# Mutational analysis of a minibinder against Xanthomonas CheW

The surface covered by the binder on the Xanthomonas chemotaxis protein CheW consisted mainly of β-strands and their adjoining loops. It offered exposed backbone groups and aliphatic side chains, interspersed with polar and charged residues. All structures and outcomes described here were computed, and remain plausible but experimentally untested predictions.

Target sequence: MDALTPDALLGDADAAAQYLTFQLDGETFATSILGIREIIQYRAPTPVPSMPACVRGVINLRGAVVPVVDLQARLGRADSSIGKRSCIVILATEQAQGPQVIGVLVDAVNAVIELADHDIEAAPSFGTHIRRDLLRGMGKVGERFVVLLEMEQVLRVDEIAGETDVLAA

Starting binder, 65 residues: GKPEFQYFVRDKNGRLKEYPIAKSLEEFLENLKKDPDLTPEQKEKIEKRARENYKQGNFRSFSDL

Predicted structure:
Amino acid sequence: MDALTPDALLGDADAAAQYLTFQLDGETFATSILGIREIIQYRAPTPVPSMPACVRGVINLRGAVVPVVDLQARLGRADSSIGKRSCIVILATEQAQGPQVIGVLVDAVNAVIELADHDIEAAPSFGTHIRRDLLRGMGKVGERFVVLLEMEQVLRVDEIAGETDVLAA
Amino acid sequence: GKPEFQYFVRDKNGRLKEYPIAKSLEEFLENLKKDPDLTPEQKEKIEKRARENYKQGNFRSFSDL
Repeated sequence: MDALTPDALLGDADAAAQYLTFQLDGETFATSILGIREIIQYRAPTPVPSMPACVRGVINLRGAVVPVVDLQARLGRADSSIGKRSCIVILATEQAQGPQVIGVLVDAVNAVIELADHDIEAAPSFGTHIRRDLLRGMGKVGERFVVLLEMEQVLRVDEIAGETDVLAA
Repeated sequence: GKPEFQYFVRDKNGRLKEYPIAKSLEEFLENLKKDPDLTPEQKEKIEKRARENYKQGNFRSFSDL
């Protein structure tokens, strides 16, 4: 079957998209790979005065200054513990003031999965302890569900802290 | 224990390809050699980046094709 012609006419309704799965304090989350620029091993960020509580500091990524958000803390949980599998996922984001690259600290990166729209269900109104606007939904993977984060919403600089900190630059 | 070597590659279509988590650089390179979807030139580029990352102690890495 030639997938180019029929798929083009049907659009992307059932097209699978890729998600990166990762760990936060023993729980599995995922986010779309579309904004991911790199995945690197954890390097201790340089603290910057007056940063929001969920921002660990900045790193030098090939000459660019990249703020690092502690994703677990951003979601309203405790600060992340750093371990041997800790990673920073480098994301290209769109902010009110223009595009910005932000690093996201996670406990480990697991796998890449594919989910079609029909594999994604609305997040329940209870049980996640995470604001529903930060969730894309629940992704069905076999007989399990994985929490899908809406990273563009999670990493909104104007919501993380005051609009004058380094993330708002 | 030996560090796990975790490597991802983004193809020209923007899709991520993950390699099995390897127990050594040598194991990763063996998996890379066997990849039927990559040209020798692409494999050489990935190998160079992986060796540099390994020398620097960066065992979680990513390359674009």

The binder met this surface largely through three strands. The first carried Gln6, Phe8 and Arg10, the second Arg15, Leu16 and Glu18, and the third Arg60 and Phe62. Each variant was built on, and compared with, the current lead, meaning the best design up to that point.

## Leucine in place of Gly14, alanine in place of Arg60

This variant ranked far lower than the starting design. Gly14, in the binder's second strand, had only grazed target Ile33, while Arg60 had rested against target Arg85 and Cys87. No reliable pose was obtained afterwards. Lost packing at position 60 or crowding at position 14 could each have been responsible.

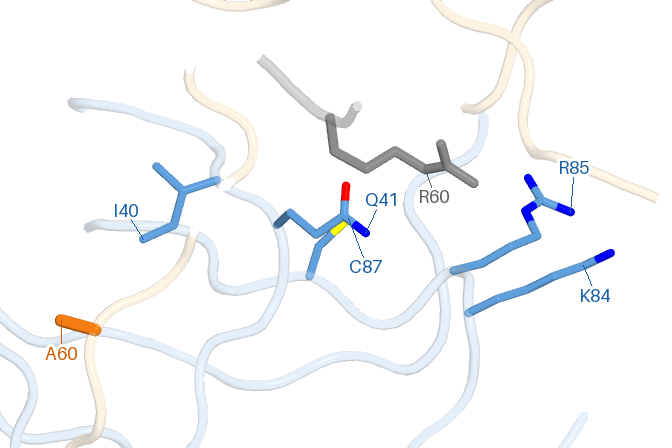
Alanine in place of Arg60, overlaid on the earlier pose near target Arg85 and Cys87, with the old side chain gray, the new one orange and target residues blue. These views use one predicted model apiece and draw its polar contacts as dashes; the text counts only contacts that most of the models share.

## Valine in place of Glu18, lysine in place of Arg60

The pair underperformed the starting design in silico. Binder Glu18 had lain against target Ala111 and hydrogen-bonded to the backbone of Val112, a bond that a valine side chain cannot make. Lysine preserved a positive charge that had sat close to target Arg85. The model could not place this variant with confidence, leaving the cause unresolved.

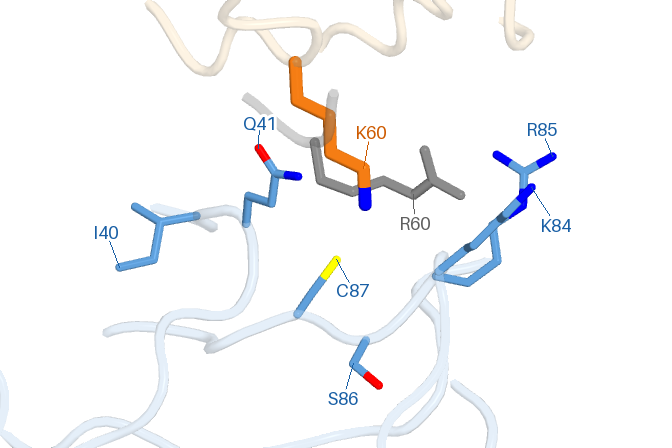
Lysine in place of Arg60, with target Lys84, Arg85 and Cys87.

## Methionine in place of Glu18

With this single mutation the modelled interface improved greatly, and the variant became the current lead. Methionine gave up the hydrogen bond to target Val112 and lay along Asn110 and Ala111. A flexible, nonpolar chain probably suited this spot better than a carboxylate, which is costly to withdraw from water.

Elsewhere, binder Arg10 gained a hydrogen bond to the backbone of target Arg37, and Arg60 reached target Ile40. Binder Gln6 lost its bond to the Asn110 backbone, and Phe8 withdrew from target Leu20 and Val112.

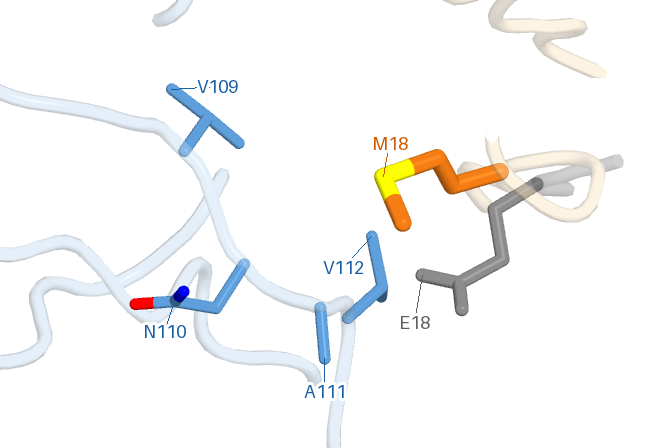
Methionine in place of Glu18, with target Asn110, Ala111 and Val112.

## Lysine in place of Tyr7, leucine in place of Phe59

The resulting design ranked lower than the current lead. Neither residue at binder position 7, in the first strand, engaged the target consistently. In the loop before the third strand, leucine retained both the backbone hydrogen bond and the packing that Phe59 had made with target Gln41. The contacts therefore did not explain the decline.

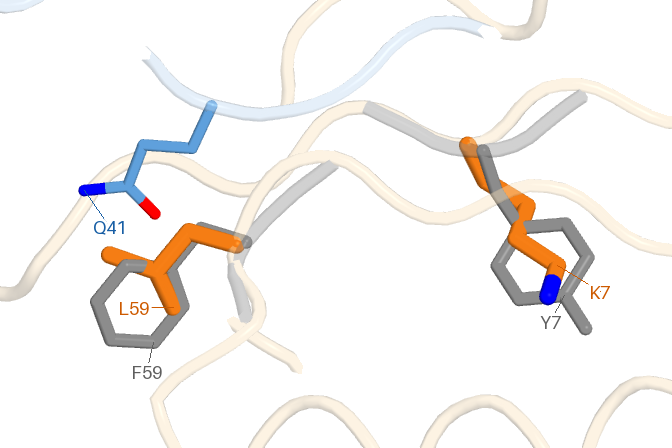
Leucine in place of Phe59 and lysine in place of Tyr7, with target Gln41.

## Aspartate in place of Ile21, leucine in place of Phe59

Here the modelled interface deteriorated. Binder Ile21, a loop residue, had only brushed target Val109, whereas aspartate formed a salt bridge with target Arg85, against which binder Glu4 now also packed. Leu59 kept its backbone bond to target Gln41 but no longer packed against it. The new ion pair apparently did not offset that loss or the removal of a hydrophobic side chain at position 21.

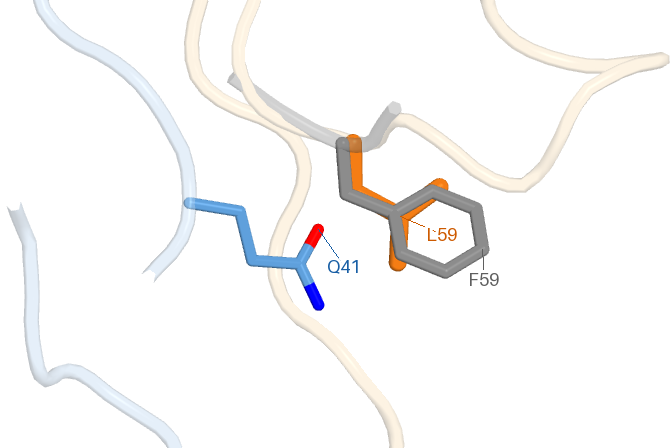
Leucine in place of Phe59, beside target Gln41.

## Lysine in place of both Arg15 and Arg60

The double lysine variant underperformed the current lead in silico. Binder Arg15 had packed against target Gln18 and formed a salt bridge with Glu114, but the shorter lysine scarcely reached either. Lys60 retained the contacts with target Ile40, Gln41 and Cys87. The visible loss thus lay at position 15, although the pairing could not establish it as the cause.

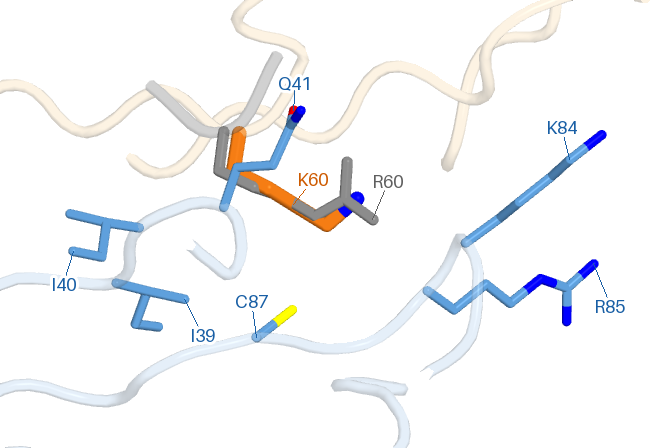
Lysine in place of Arg60, with target Ile40, Gln41 and Cys87.

## Aspartate in place of Asn53, leucine in place of Phe59

This combination ranked higher and was adopted as the current lead. Position 53, in the binder's second helix, had no persistent target contact before or after, and Leu59 met target Gln41 just as phenylalanine had. Since Leu59 had also appeared in lower-ranking variants, an indirect effect of Asp53 on charge or fold was plausible, but it was not isolated.

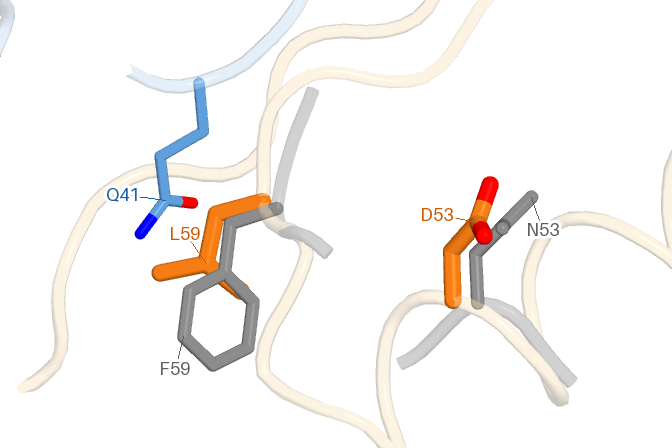
Leucine in place of Phe59 and aspartate in place of Asn53, with target Gln41.

## Proline in place of Lys2, lysine in place of Tyr7

The variant outperformed the current lead in silico, and both mutations were carried forward. Neither binder position made lasting contact with CheW in either design, so the contacts offered no explanation. Proline may have restrained the N-terminal loop. Lys7, like Leu59, had now accompanied both a decline and a gain.

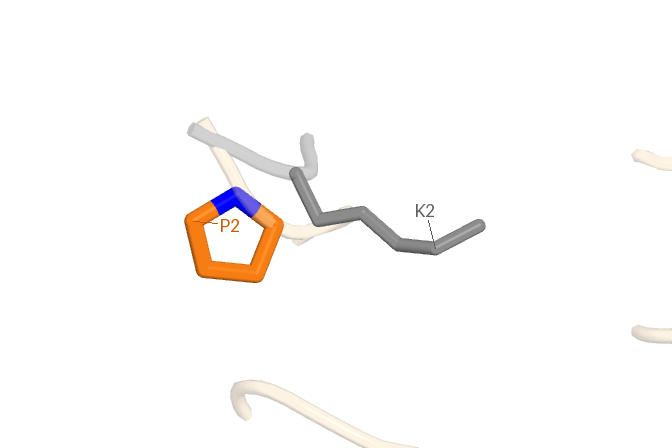
Proline in place of Lys2, with no target residue near enough to be drawn.

## Glutamate in place of Gln56

The ranking was essentially unchanged, and the current lead was kept. This position in the binder's second helix formed no stable target contact with either side chain, consistent with tolerance of the added negative charge.

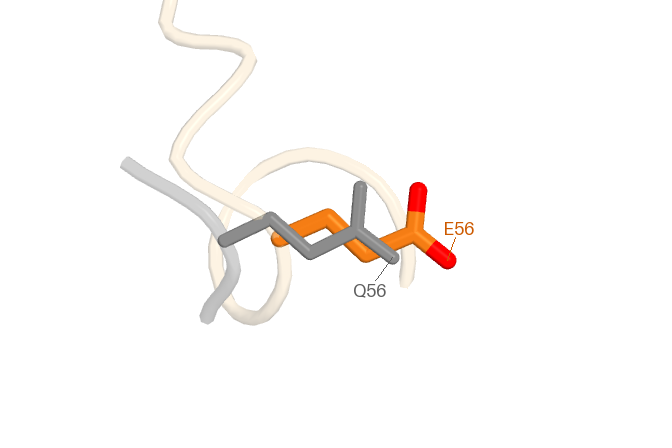
Glutamate in place of Gln56, with no target residue within drawing range.

## Lysine in place of Arg60, asparagine in place of Phe62

The modelled interface deteriorated sharply. In the current lead, binder Arg60 had packed against target Ile40, Gln41 and Cys87 and hydrogen-bonded to the Lys84 backbone, while Phe62 lay over target Arg37 and Glu38. No dependable pose remained. Lys60 had still allowed a pose in one earlier variant, so loss of the broad aromatic ring may have contributed.

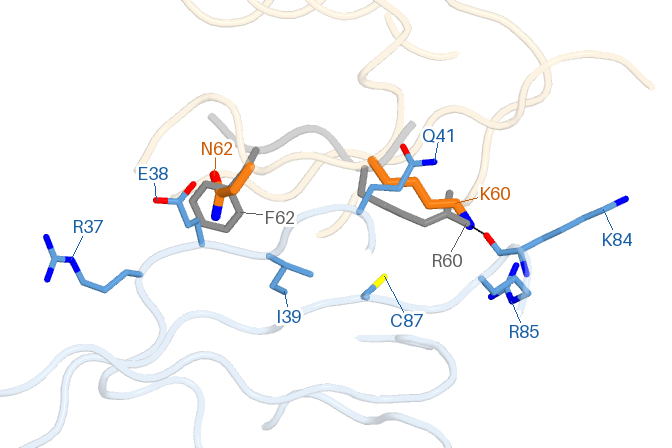
Lysine in place of Arg60 and asparagine in place of Phe62, with target Arg37, Glu38, Gln41 and Cys87.

## Glutamate in place of Lys23, valine in place of Arg60

These mutations ranked higher together and defined a new current lead. Binder loop position 23 remained without steady target contact. Val60 relinquished target Cys87 and the Lys84 backbone, and settled against Ile39, Ile40 and Gln41. Binder Glu4 also gained packing and a salt bridge with target Lys84.

Valine favors strands and plausibly matched the target's isoleucines. Both mutations also removed positive charge from a binder facing target Lys84 and Arg85, so the credit could not be divided.

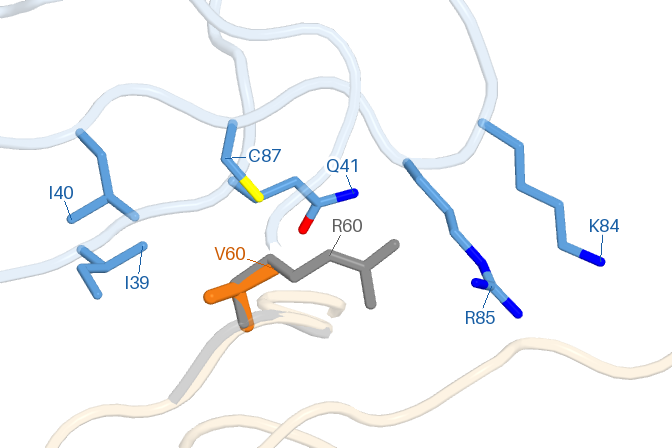
Valine in place of Arg60, with target Ile39, Ile40, Gln41 and Lys84.

## Proline in place of Met18, methionine in place of Val60

This design underperformed heavily in silico. Binder Met18 had covered target Asn110 and Ala111, and Val60 the stretch from Ile39 to Gln41, but the variant could not be positioned reliably. Proline lacks a backbone amide hydrogen and may have distorted the binder's second strand, while methionine may have fitted the valine site poorly.

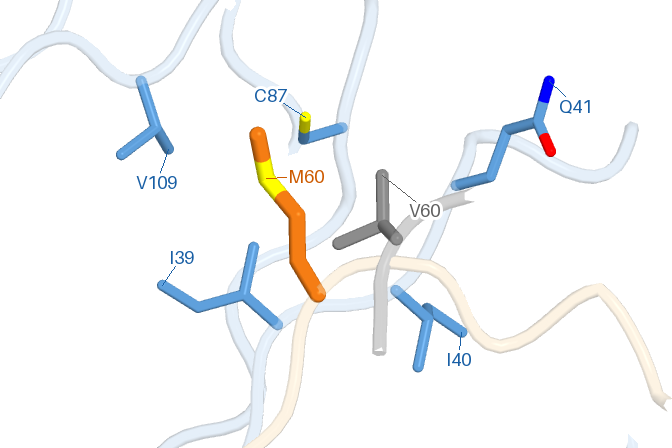
Methionine in place of Val60, with target Ile39, Ile40 and Gln41.

## Lysine in place of Arg15

On its own, this mutation left the ranking about level, and it was not retained. Lysine preserved the salt bridge to target Glu114 but lost the packing against Gln18, and binder Glu4 parted from target Lys84. Either basic residue thus seemed adequate in this background, which cast some suspicion on Lys60 in the earlier double lysine variant.

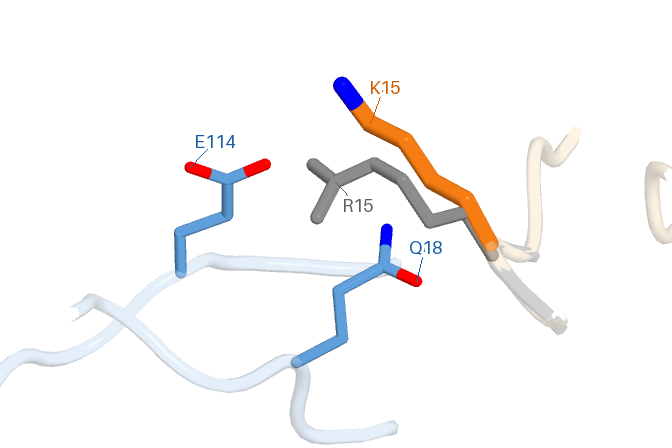
Lysine in place of Arg15, with target Gln18 and Glu114.

## Tyrosine in place of Arg10, glutamine in place of Gly57

The variant ranked far below the current lead. Binder Arg10 had hydrogen-bonded to the backbone of target Ile36 and Arg37, whereas Gly57, in a loop, had only skimmed target Gln41. The model found no trustworthy pose. Tyrosine could not readily mimic the guanidinium group, though replacing glycine may also have strained the loop.

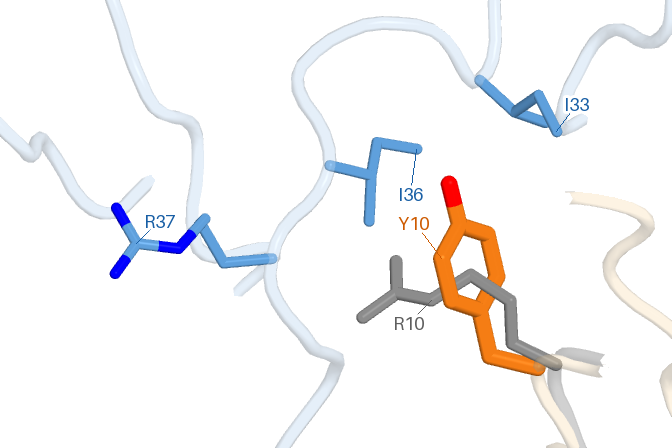
Tyrosine in place of Arg10, overlaid on the earlier pose near target Ile33, Ile36 and Arg37.

## Phenylalanine in place of Arg10

This mutation alone caused the modelled interface to deteriorate severely. The hydrogen bonds to the backbone of target Ile36 and Arg37 disappeared, and phenylalanine found no stable partner. The binder shifted its pose, and its Glu4 lost the salt bridge to target Lys84. Arg10 therefore appeared to anchor the binder through bonds that a phenyl ring cannot donate.

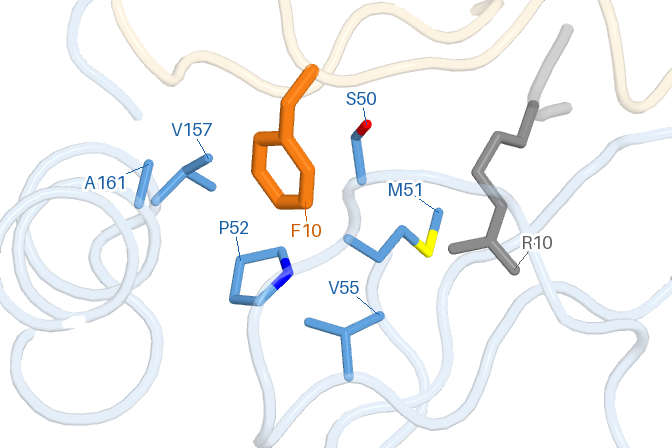
Phenylalanine in place of Arg10, with the old binder overlaid on the new pose near target Ser50, Met51, Pro52 and Val157.

## Leucine in place of Phe8, tyrosine in place of Arg10

In silico, this pair underperformed the current lead by a wide margin. Binder Phe8 had packed against target Ile39 and Val109, near the backbone bonds made by Arg10, and no credible pose emerged once both were replaced. Given the result with phenylalanine at position 10, losing arginine may have sufficed, so the effect of Leu8 remained unknown.

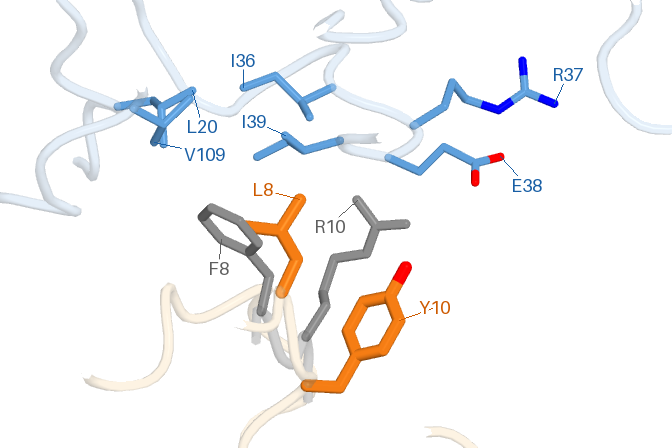
Leucine in place of Phe8 and tyrosine in place of Arg10, overlaid on the earlier pose near target Ile36, Arg37, Ile39 and Val109.

## The final design

The best design overall was the variant that introduced Glu23 and Val60, having inherited Pro2, Lys7, Met18, Asp53 and Leu59. It ranked far higher than the starting binder, and its interface was predicted with confidence.

Final sequence: GPPEFQKFVRDKNGRLKMYPIAESLEEFLENLKKDPDLTPEQKEKIEKRAREDYKQGNLVSFSDL

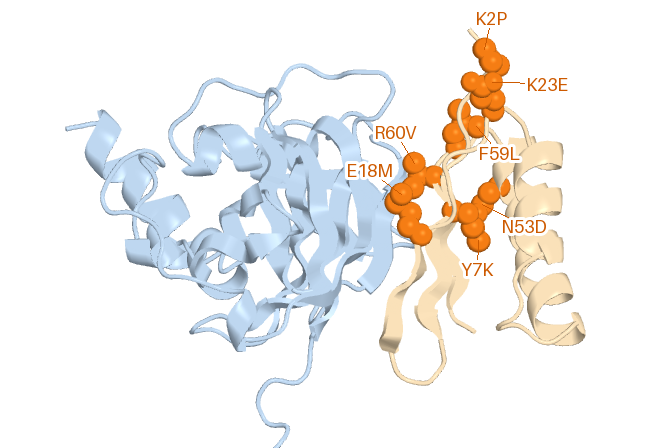
The final complex, with the target pale blue, the binder pale orange and side chains differing from the start shown as orange spheres.

## What CheW asked of a binder

The predictions favored two binder residues most clearly, each supported by a single mutation: arginine at position 10, bonding to the backbone of target Ile36 and Arg37, and methionine at position 18, lying along target Asn110 and Ala111. With less direct support, they favored a compact, branched hydrophobic residue at position 60, against target Ile39 to Gln41. Position 15 accepted arginine or lysine opposite target Glu114.

Other contacts were present but never tested in isolation. Binder Glu4 paired with target Lys84 and Arg85, while Phe8 covered target Ile39 and Val109, Leu16 covered Ile33 and Val112, and Phe62 lay on Glu38. Hydrogen bonds linked binder Gln6 to the target Val109 backbone, and the backbones of Leu16 and Leu59 to target Gln18 and Gln41, respectively.

Above all, the predictions argued against an aromatic residue at binder position 10. Lysine at position 60, proline at 18 and asparagine at 62 appeared only in lower-ranking combinations, and so warranted caution on weaker evidence.